# Side-chain edits in a nanobody designed against a Solirubrobacter histidine kinase

The target was a histidine kinase from Solirubrobacter.

Target sequence: MSEIRTLVGEAAIPVALDTTGEPRHVPEIVGASAHRVIRTALDAASSASEASVVIEYVPGALVIQVDDDGGGRCSRDFAELRELAAALGGGLRATAGPDGFRVRAWLPTEGQPPSPGAPPAPR

Starting nanobody, numbered sequentially along the chain: EVQLVESGGGLVQPGRSLTLSCAASGSITDFLTTGWYRQAPGKQRELVAAIFDEGTGYADSVKGRFTISRDNAKNSIYLQMNSLRPEDTALYYCARRRAGLRSYTYWGQGTQVTVSS

This is the structural model for those sequences.
């Protein structure tokens, strides 16, 4: 999570970072996934004039939104991140709109028990 | 401008149920999160239930007893509170967070829930 502050500070455009809710330890995979979502969204925003990153700790999940004011930006190629979020039990939505481009992700922070019959995770 | 009006609070005995409602009177439809907070006397406000995009989350102290829901057509959210306990006594606020380049959190005035025998 601390690497996200560094990532925001290194962005090519001004980025406002807002962290809300009750901060808590999250699983390393959740933190790494959040970092990757934000990095990818900010990289896609490099031609905008400003961006915002909101991170909200809610019970059971980390909710992330990255907005920029860039027009005409393509929203393609978030499919891999959408699958990453889905593998954690969450989701990701990337949307181009009249106000710019938005990436929103929902990353559960509580582990799920393995489903009966599911393959075990690699060790 | 968004105004939030809570209703449904009251005095109930332990083990009973209440449903809180929160009606929004403005037209901002794309909130990042919507949630119910509570504040007991002398304590800090805490988030007890939240709705975000395709998920919900609950504080450990209310899991299995409280359910948050929303009705987008009525621009309203609800908190079903079952198996109420004295420690659930608090002023309950609904809140909606608009994220974006101009983020803001909208708060209601609160509705009192008192659980006492």
């Amino acid at each position: 999570m601390s690497e996200i502050r560094t990532l925001v500070g290194e962005a090519a455009i001004p980025v406002a970072l807002d962290t809300t809710g009750e901060p808590r330890h999250v699983p390393e995979i959740v933190g790494a996934s959040a970092h990757r979502v934000i990095r990818t969204a900010l990289d896609a925003a490099s031609s905008a004039s400003e961006a915002s990153v909101v991170i909200e700790y809610v019970p059971g999940a980390l909710v992330i939104q990255v907005d920029d004011d860039g027009g005409g930006r393509c929203s393609r190629d978030f499919a891999e991140l959408r699958e990453l979020a889905a593998a954690l039990g969450g989701g990701l939505r990337a949307t181009a709109g009249p106000d710019g481009f938005r990436v929103r992700a929902w990353l559960p922070t509580e582990g799920q028990p393995p489903s009966p019959g599911a393959p075990p995770a690699p060790r | 401008e968004v105004q939030l009006v809570e209703s449904g609070g009251g005095l109930v005995q332990p083990g009973r149920s209440l449903t809180l409602s929160c009606a929004a009177s403005g037209s901002i439809t794309d909130f990042l999160t919507t949630g119910w907070y509570r504040q007991a006397p002398g304590k800090q406000r805490e988030l007890v239930a939240a709705i975000f995009d395709e998920g919900t989350g609950y504080a450990d102290s209310v899991k299995g007893r409280f359910t948050i829901s929303r009705d987008n057509a009525k621009n309203s959210i609800y908190l079903q509170m079952n198996s109420l306990r004295p420690e659930d006594t608090a002023l309950y606020y609904c809140a909606r967070r608009r994220a974006g380049l101009r983020s803001y959190t909208y708060w209601g005035q609160g509705t009192q829930v008192t659980v006492s025998s």

All structures and outcomes were predicted by a model rather than measured, and real binding may differ.

## Phe31→Tyr

The Phe31→Tyr edit in CDR1 scored level with the starting sequence, which remained the working design. Either ring only grazed the target's Arg104, so the added hydroxyl probably had little to engage.

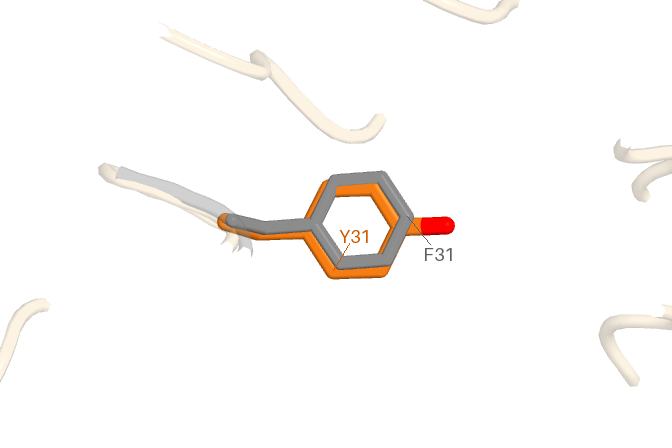
Phe31→Tyr, with no target residue near enough to draw; close-ups show the old side chain in gray, the new one in orange and target residues in blue. The close-ups each come from a single predicted structure, whose polar contacts are dashed; a bond that most other predictions lack is treated as absent in the text.

## Leu32→Asp

The calculation strongly disfavored Leu32→Asp in CDR1. The leucine had rested against target residues Val63, Gln65 and Arg104, whereas the mutant could not be placed reliably. Burying a carboxylate against these strands would probably cost hydration while giving up nonpolar contact.

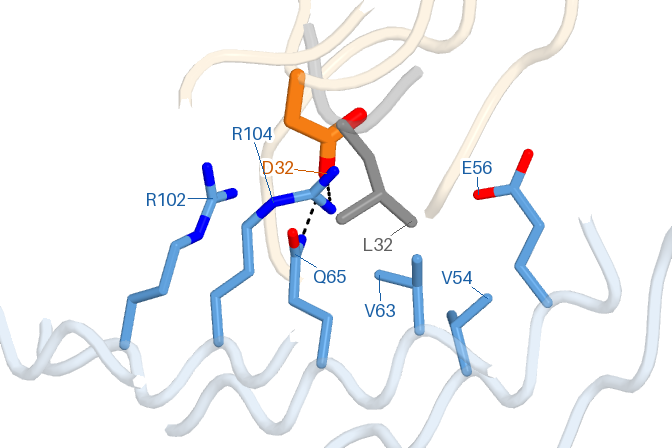
Leu32→Asp among target residues including Val63, Gln65 and Arg104.

## Asp53→Lys

Asp53→Lys, in CDR2, was far inferior by the score. The aspartate had formed salt bridges with the target's Arg93 and Arg104, and no dependable complex was predicted after the charge reversal. Repulsion between lysine and these arginines was a likely cause.

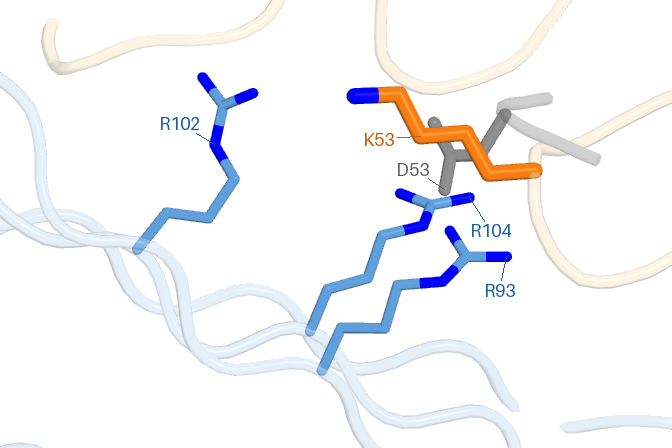
Asp53→Lys with the target's Arg93, Arg102 and Arg104.

## Gly55→Ile

The CDR2 edit Gly55→Ile was heavily disfavored by the calculation. The glycine had made no consistent target contact and the mutant's placement was uncertain, so contacts did not explain the result. The loop may have needed glycine's backbone freedom, or lacked room for a side chain.

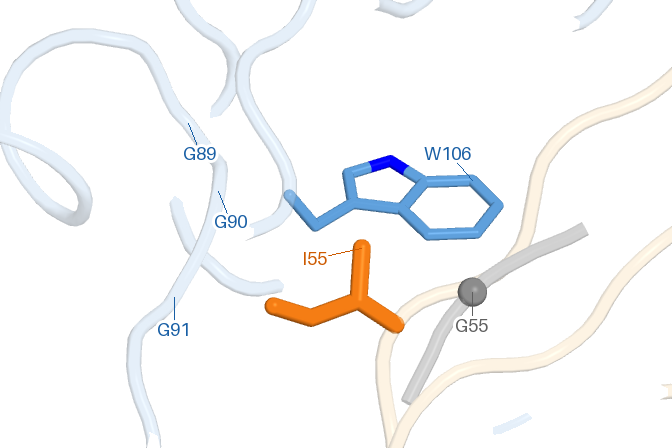
Gly55→Ile beside the target's Gly89, Gly90, Gly91 and Trp106.

## Leu32→His/Leu101→His

By the score, Leu32→His/Leu101→His was far inferior to the working design. Leu32 had contacted the target's Val63, Gln65 and Arg104, while Leu101 in CDR3 had lain against target residues Glu50, Ala51 and Asp67 to Asp69. The mutant yielded no trustworthy arrangement. Polar imidazoles may have replaced the leucine packing poorly, but neither edit could be singled out.

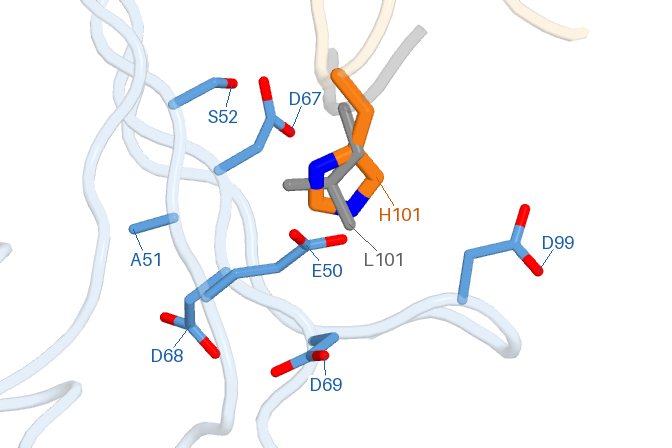
Leu101→His with target residues including Glu50, Ala51 and Asp67 to Asp69.

## Gly55→Val

Gly55→Val was strongly disfavored by the calculation. Again there was no steady glycine contact to lose, and the model could not settle on a complex. Valine is smaller than isoleucine but also β-branched, so the same crowding or backbone strain may have applied.

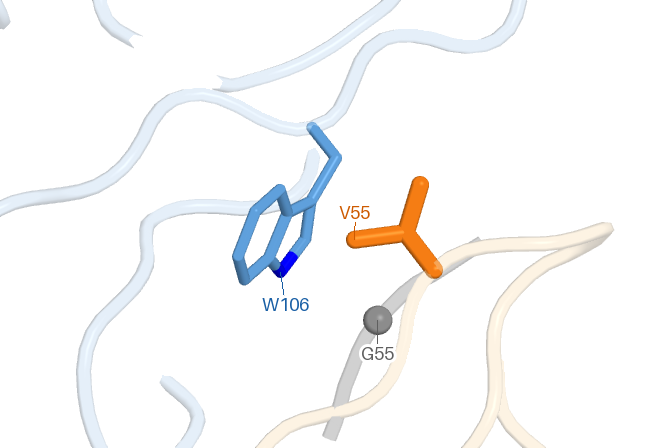
Gly55→Val near the target's Trp106.

## Leu101→Phe

Leu101→Phe was superior by the score, and this mutant became the working design. The ring kept the leucine's contacts with target residues Glu50, Ala51 and Asp67 to Asp69 and also reached Ser52. Although this patch is acidic, its backbone and side-chain carbons offer packing surface, which a broad, flat ring plausibly covered better. The gain came despite the loss of the binder's Asp53 salt bridge to target Arg104 and its Ala99 backbone hydrogen bond to target Gln65.

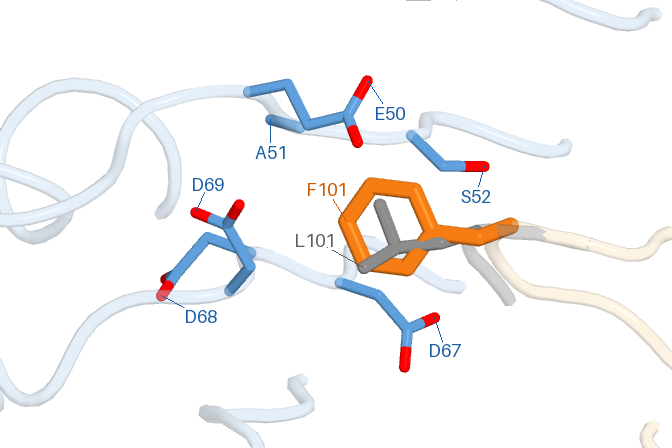
Leu101→Phe with the target's Glu50 to Ser52 and Asp67 to Asp69.

## Leu32→Ser

Against the new working design, Leu32→Ser was far inferior by the score. Packing against the target's Val63 and Arg104 gave way to a backbone hydrogen bond with Arg104, and binder Asp53 regained its salt bridge to that arginine. However, binder Thr33 lost its packing against target Glu56 and Val63, as did binder Ala50 against target Val58. The leucine's nonpolar bulk thus appeared to seat the surrounding interface in a way that polar bonds could not.

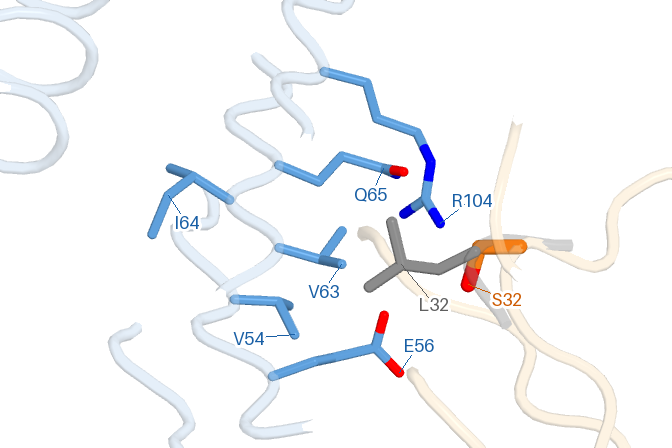
Leu32→Ser with target residues including Glu56, Val63, Gln65 and Arg104.

## Asp53→Asn

The calculation neither favored nor disfavored Asp53→Asn appreciably, and the aspartate was retained. Asparagine gave up the salt bridge to the target's Arg93, stayed against Trp106 and gained contact with Arg104, while binder Ala50 lost contact with target Val58. The negative charge therefore seemed dispensable, suggesting that lysine had been penalized mainly for its positive charge or length.

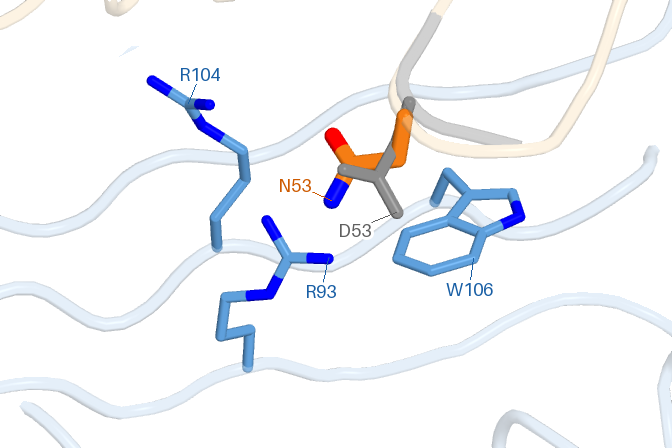
Asp53→Asn with the target's Arg93, Arg104 and Trp106.

## Glu54→Phe/Phe101→Arg

The Glu54→Phe/Phe101→Arg mutant was far inferior by the score. In CDR2, Glu54 had touched only the target's Trp106, whereas Phe54 also reached Gly91, Leu92, Arg93 and Arg104. In CDR3, Arg101 formed a salt bridge with target Glu50 but left the rest of the patch that the ring had covered. Binder Asp53 recovered its salt bridge to target Arg104, and binder Ala99 parted from target Val54. Lost packing at position 101 may have outweighed the new contacts, although neither edit was tested alone.

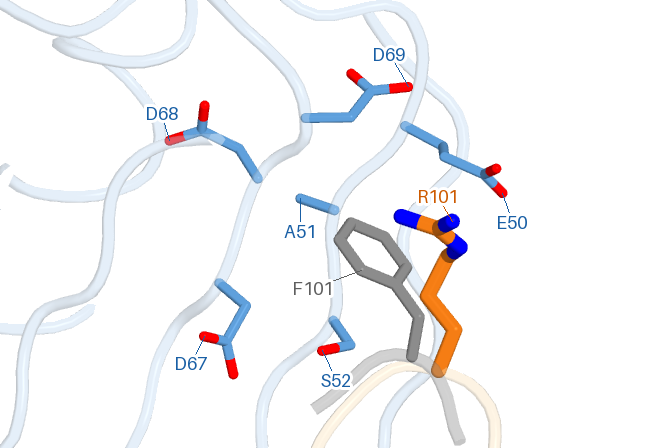
Phe101→Arg with the target's Glu50 to Ser52 and Asp67 to Asp69.

## Phe52→Arg/Arg97→Asn

The calculation heavily disfavored Phe52→Arg/Arg97→Asn. Phe52 in CDR2 had occupied a hydrophobic target surface formed by Val58, Ala61, Val63 and Trp106. Arg97 in CDR3 had formed salt bridges with the target's Asp18 and Glu56 and leaned on Thr20. No reliable complex emerged, which could have reflected a charge on the hydrophobic surface, the shorter reach of asparagine, or both.

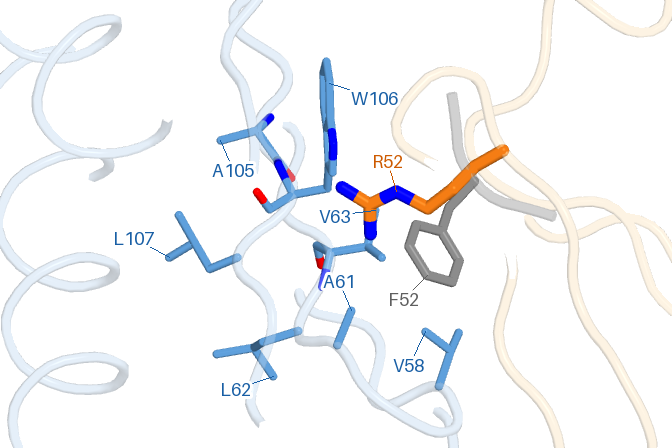
Phe52→Arg, overlaid on the earlier design's pose, with target residues including Val58, Ala61, Val63 and Trp106.

## Ala50→Ile

Ala50→Ile in CDR2 was favored by the calculation and joined Phe101 in the working design. Both side chains contacted the target's Val58, but the larger isoleucine presumably filled the space beside it more fully. Elsewhere, binder Arg97 gained packing against target Glu56, while the framework residues Leu47 and Lys63 lost, respectively, contact with target Val58 and a salt bridge to target Glu110.

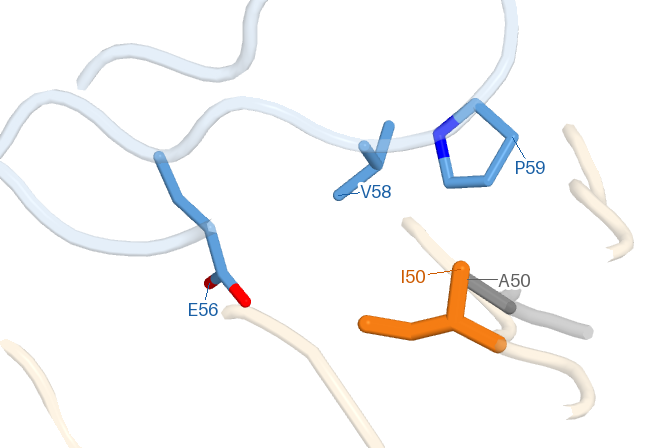
Ala50→Ile with the target's Glu56, Val58 and Pro59.

## Leu32→Lys

Leu32→Lys proved far inferior by the score. Where leucine had fitted against the target's Val63, Gln65 and Arg104, lysine left the binder without a credible placement. Since acidic, small polar and basic replacements had all fared badly, the loss of a well-fitting nonpolar side chain was the simplest shared explanation.

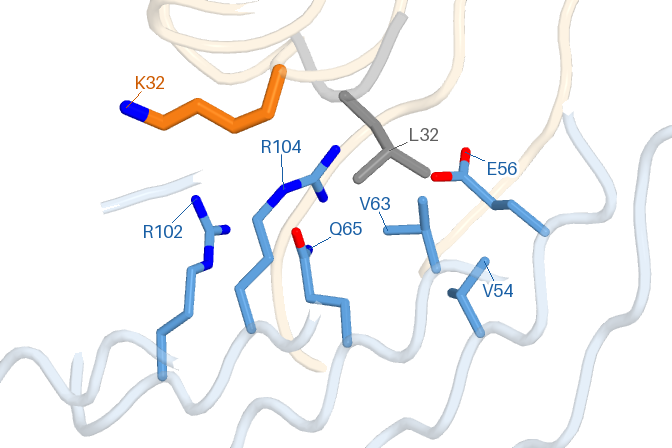
Leu32→Lys among target residues including Val63, Gln65 and Arg104.

## Phe52→Lys/Gly57→Tyr

The paired CDR2 edits Phe52→Lys/Gly57→Tyr were strongly disfavored by the calculation. Phe52 had covered the target's Val58, Ala61, Val63 and Trp106, while Gly57 had only brushed target Pro59. The mutant's orientation was unresolved. A cation may again have suited the hydrophobic surface poorly, but the bulk of Tyr57 could also have been responsible.

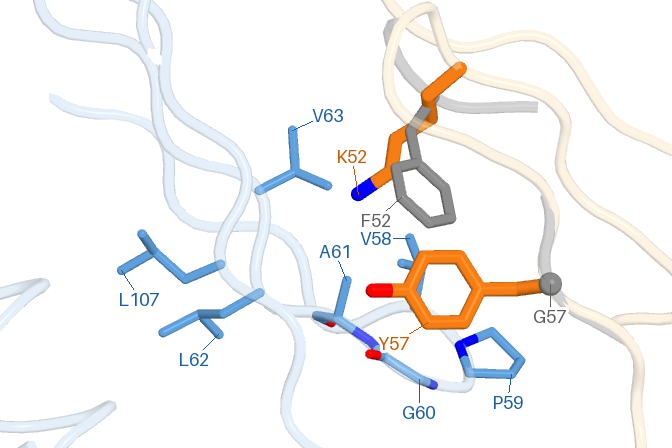
Phe52→Lys/Gly57→Tyr, overlaid on the earlier design's pose, with the target's Val58 to Val63 and Leu107.

## Phe31→Val/Gly57→Met

By the score, Phe31→Val/Gly57→Met was greatly inferior. In the working design, Phe31 made a backbone hydrogen bond to the target's Arg104, and Gly57 lay at the margin of target Pro59. The mutant gave no convincing complex, which these contacts did not readily explain, as valine can make the same backbone bond. Both mutants that replaced Gly57 fared badly, hinting at a need for glycine without isolating it.

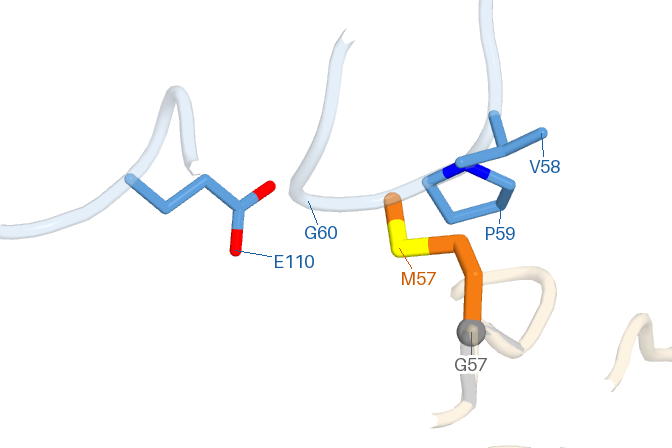
Gly57→Met, overlaid on the earlier design's pose, with the target's Val58, Pro59, Gly60 and Glu110.

## Ile50→Trp/Arg97→Phe

The calculation favored Ile50→Trp/Arg97→Phe, and both edits entered the working design. Isoleucine had touched only the target's Val58, whereas tryptophan extended to Pro59 and Ala61 and hydrogen-bonded to the Pro59 backbone. Phe97 gave up the arginine's salt bridge to target Glu56 and hydrogen bond to Thr20, but still lay against both residues and added Val54.

Nearby, binder Phe52 exchanged contact with target Val58 and Ala61 for Arg104, and binder Leu47 returned to target Val58. Binder Phe101 lost contact with target Asp69, and binder Asp60 approached the like-charged target Glu110. Wider aromatic coverage of the strands plausibly accounted for the gain, though the share of each edit was unknown.

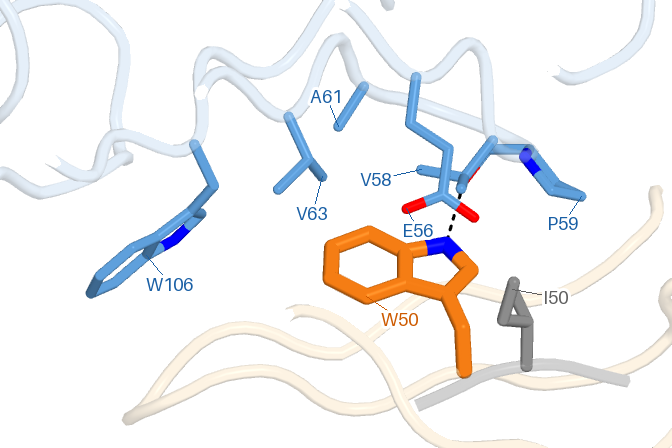
Ile50→Trp with target residues including Val58, Pro59 and Ala61.

## The resulting design

The best design overall carried Ala50→Trp/Arg97→Phe/Leu101→Phe. It was far superior to the start by the score, and its interface was predicted with confidence.

Final sequence: EVQLVESGGGLVQPGRSLTLSCAASGSITDFLTTGWYRQAPGKQRELVAWIFDEGTGYADSVKGRFTISRDNAKNSIYLQMNSLRPEDTALYYCARFRAGFRSYTYWGQGTQVTVSS

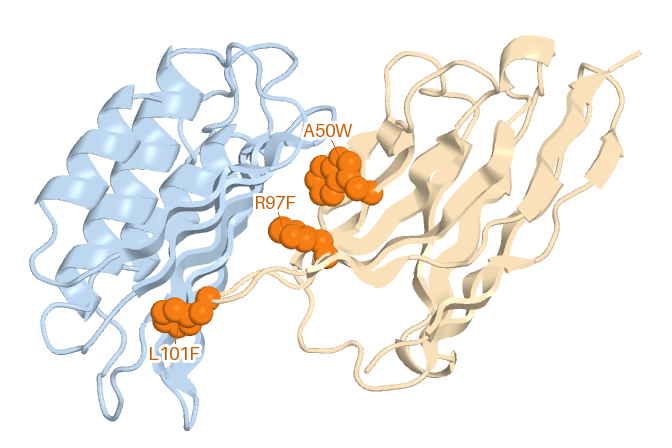
The whole final complex, with the target in pale blue, the binder in pale orange and the side chains from Ala50→Trp/Arg97→Phe/Leu101→Phe as orange spheres.

## What the predictions favored

The predictions favored nonpolar and aromatic side chains spread across the target's strands. Single edits gave the clearest support for leucine at binder position 32, against target Val63, Gln65 and Arg104; phenylalanine at 101, over target Glu50 to Ser52, Asp67 and Asp68; and a hydrophobic residue larger than alanine at 50, beside target Val58. Support for the binder's Trp50, for Phe97 against target Thr20, Val54 and Glu56, and for keeping Phe52 against target Val63 and Trp106 came only from paired edits.

Polar contacts accompanied this packing, including those of binder Asp30 with target Arg102 and binder Thr33 with target Glu56, though neither position was varied. Binder position 53 accepted aspartate or asparagine, and position 31 phenylalanine or tyrosine.

For predicted binding, the changes to avoid were polar or charged residues at binder position 32, lysine at 53 and β-branched residues in place of Gly55. Less certainly, the calculation also disfavored cations at 52 or 101 and large side chains at 57.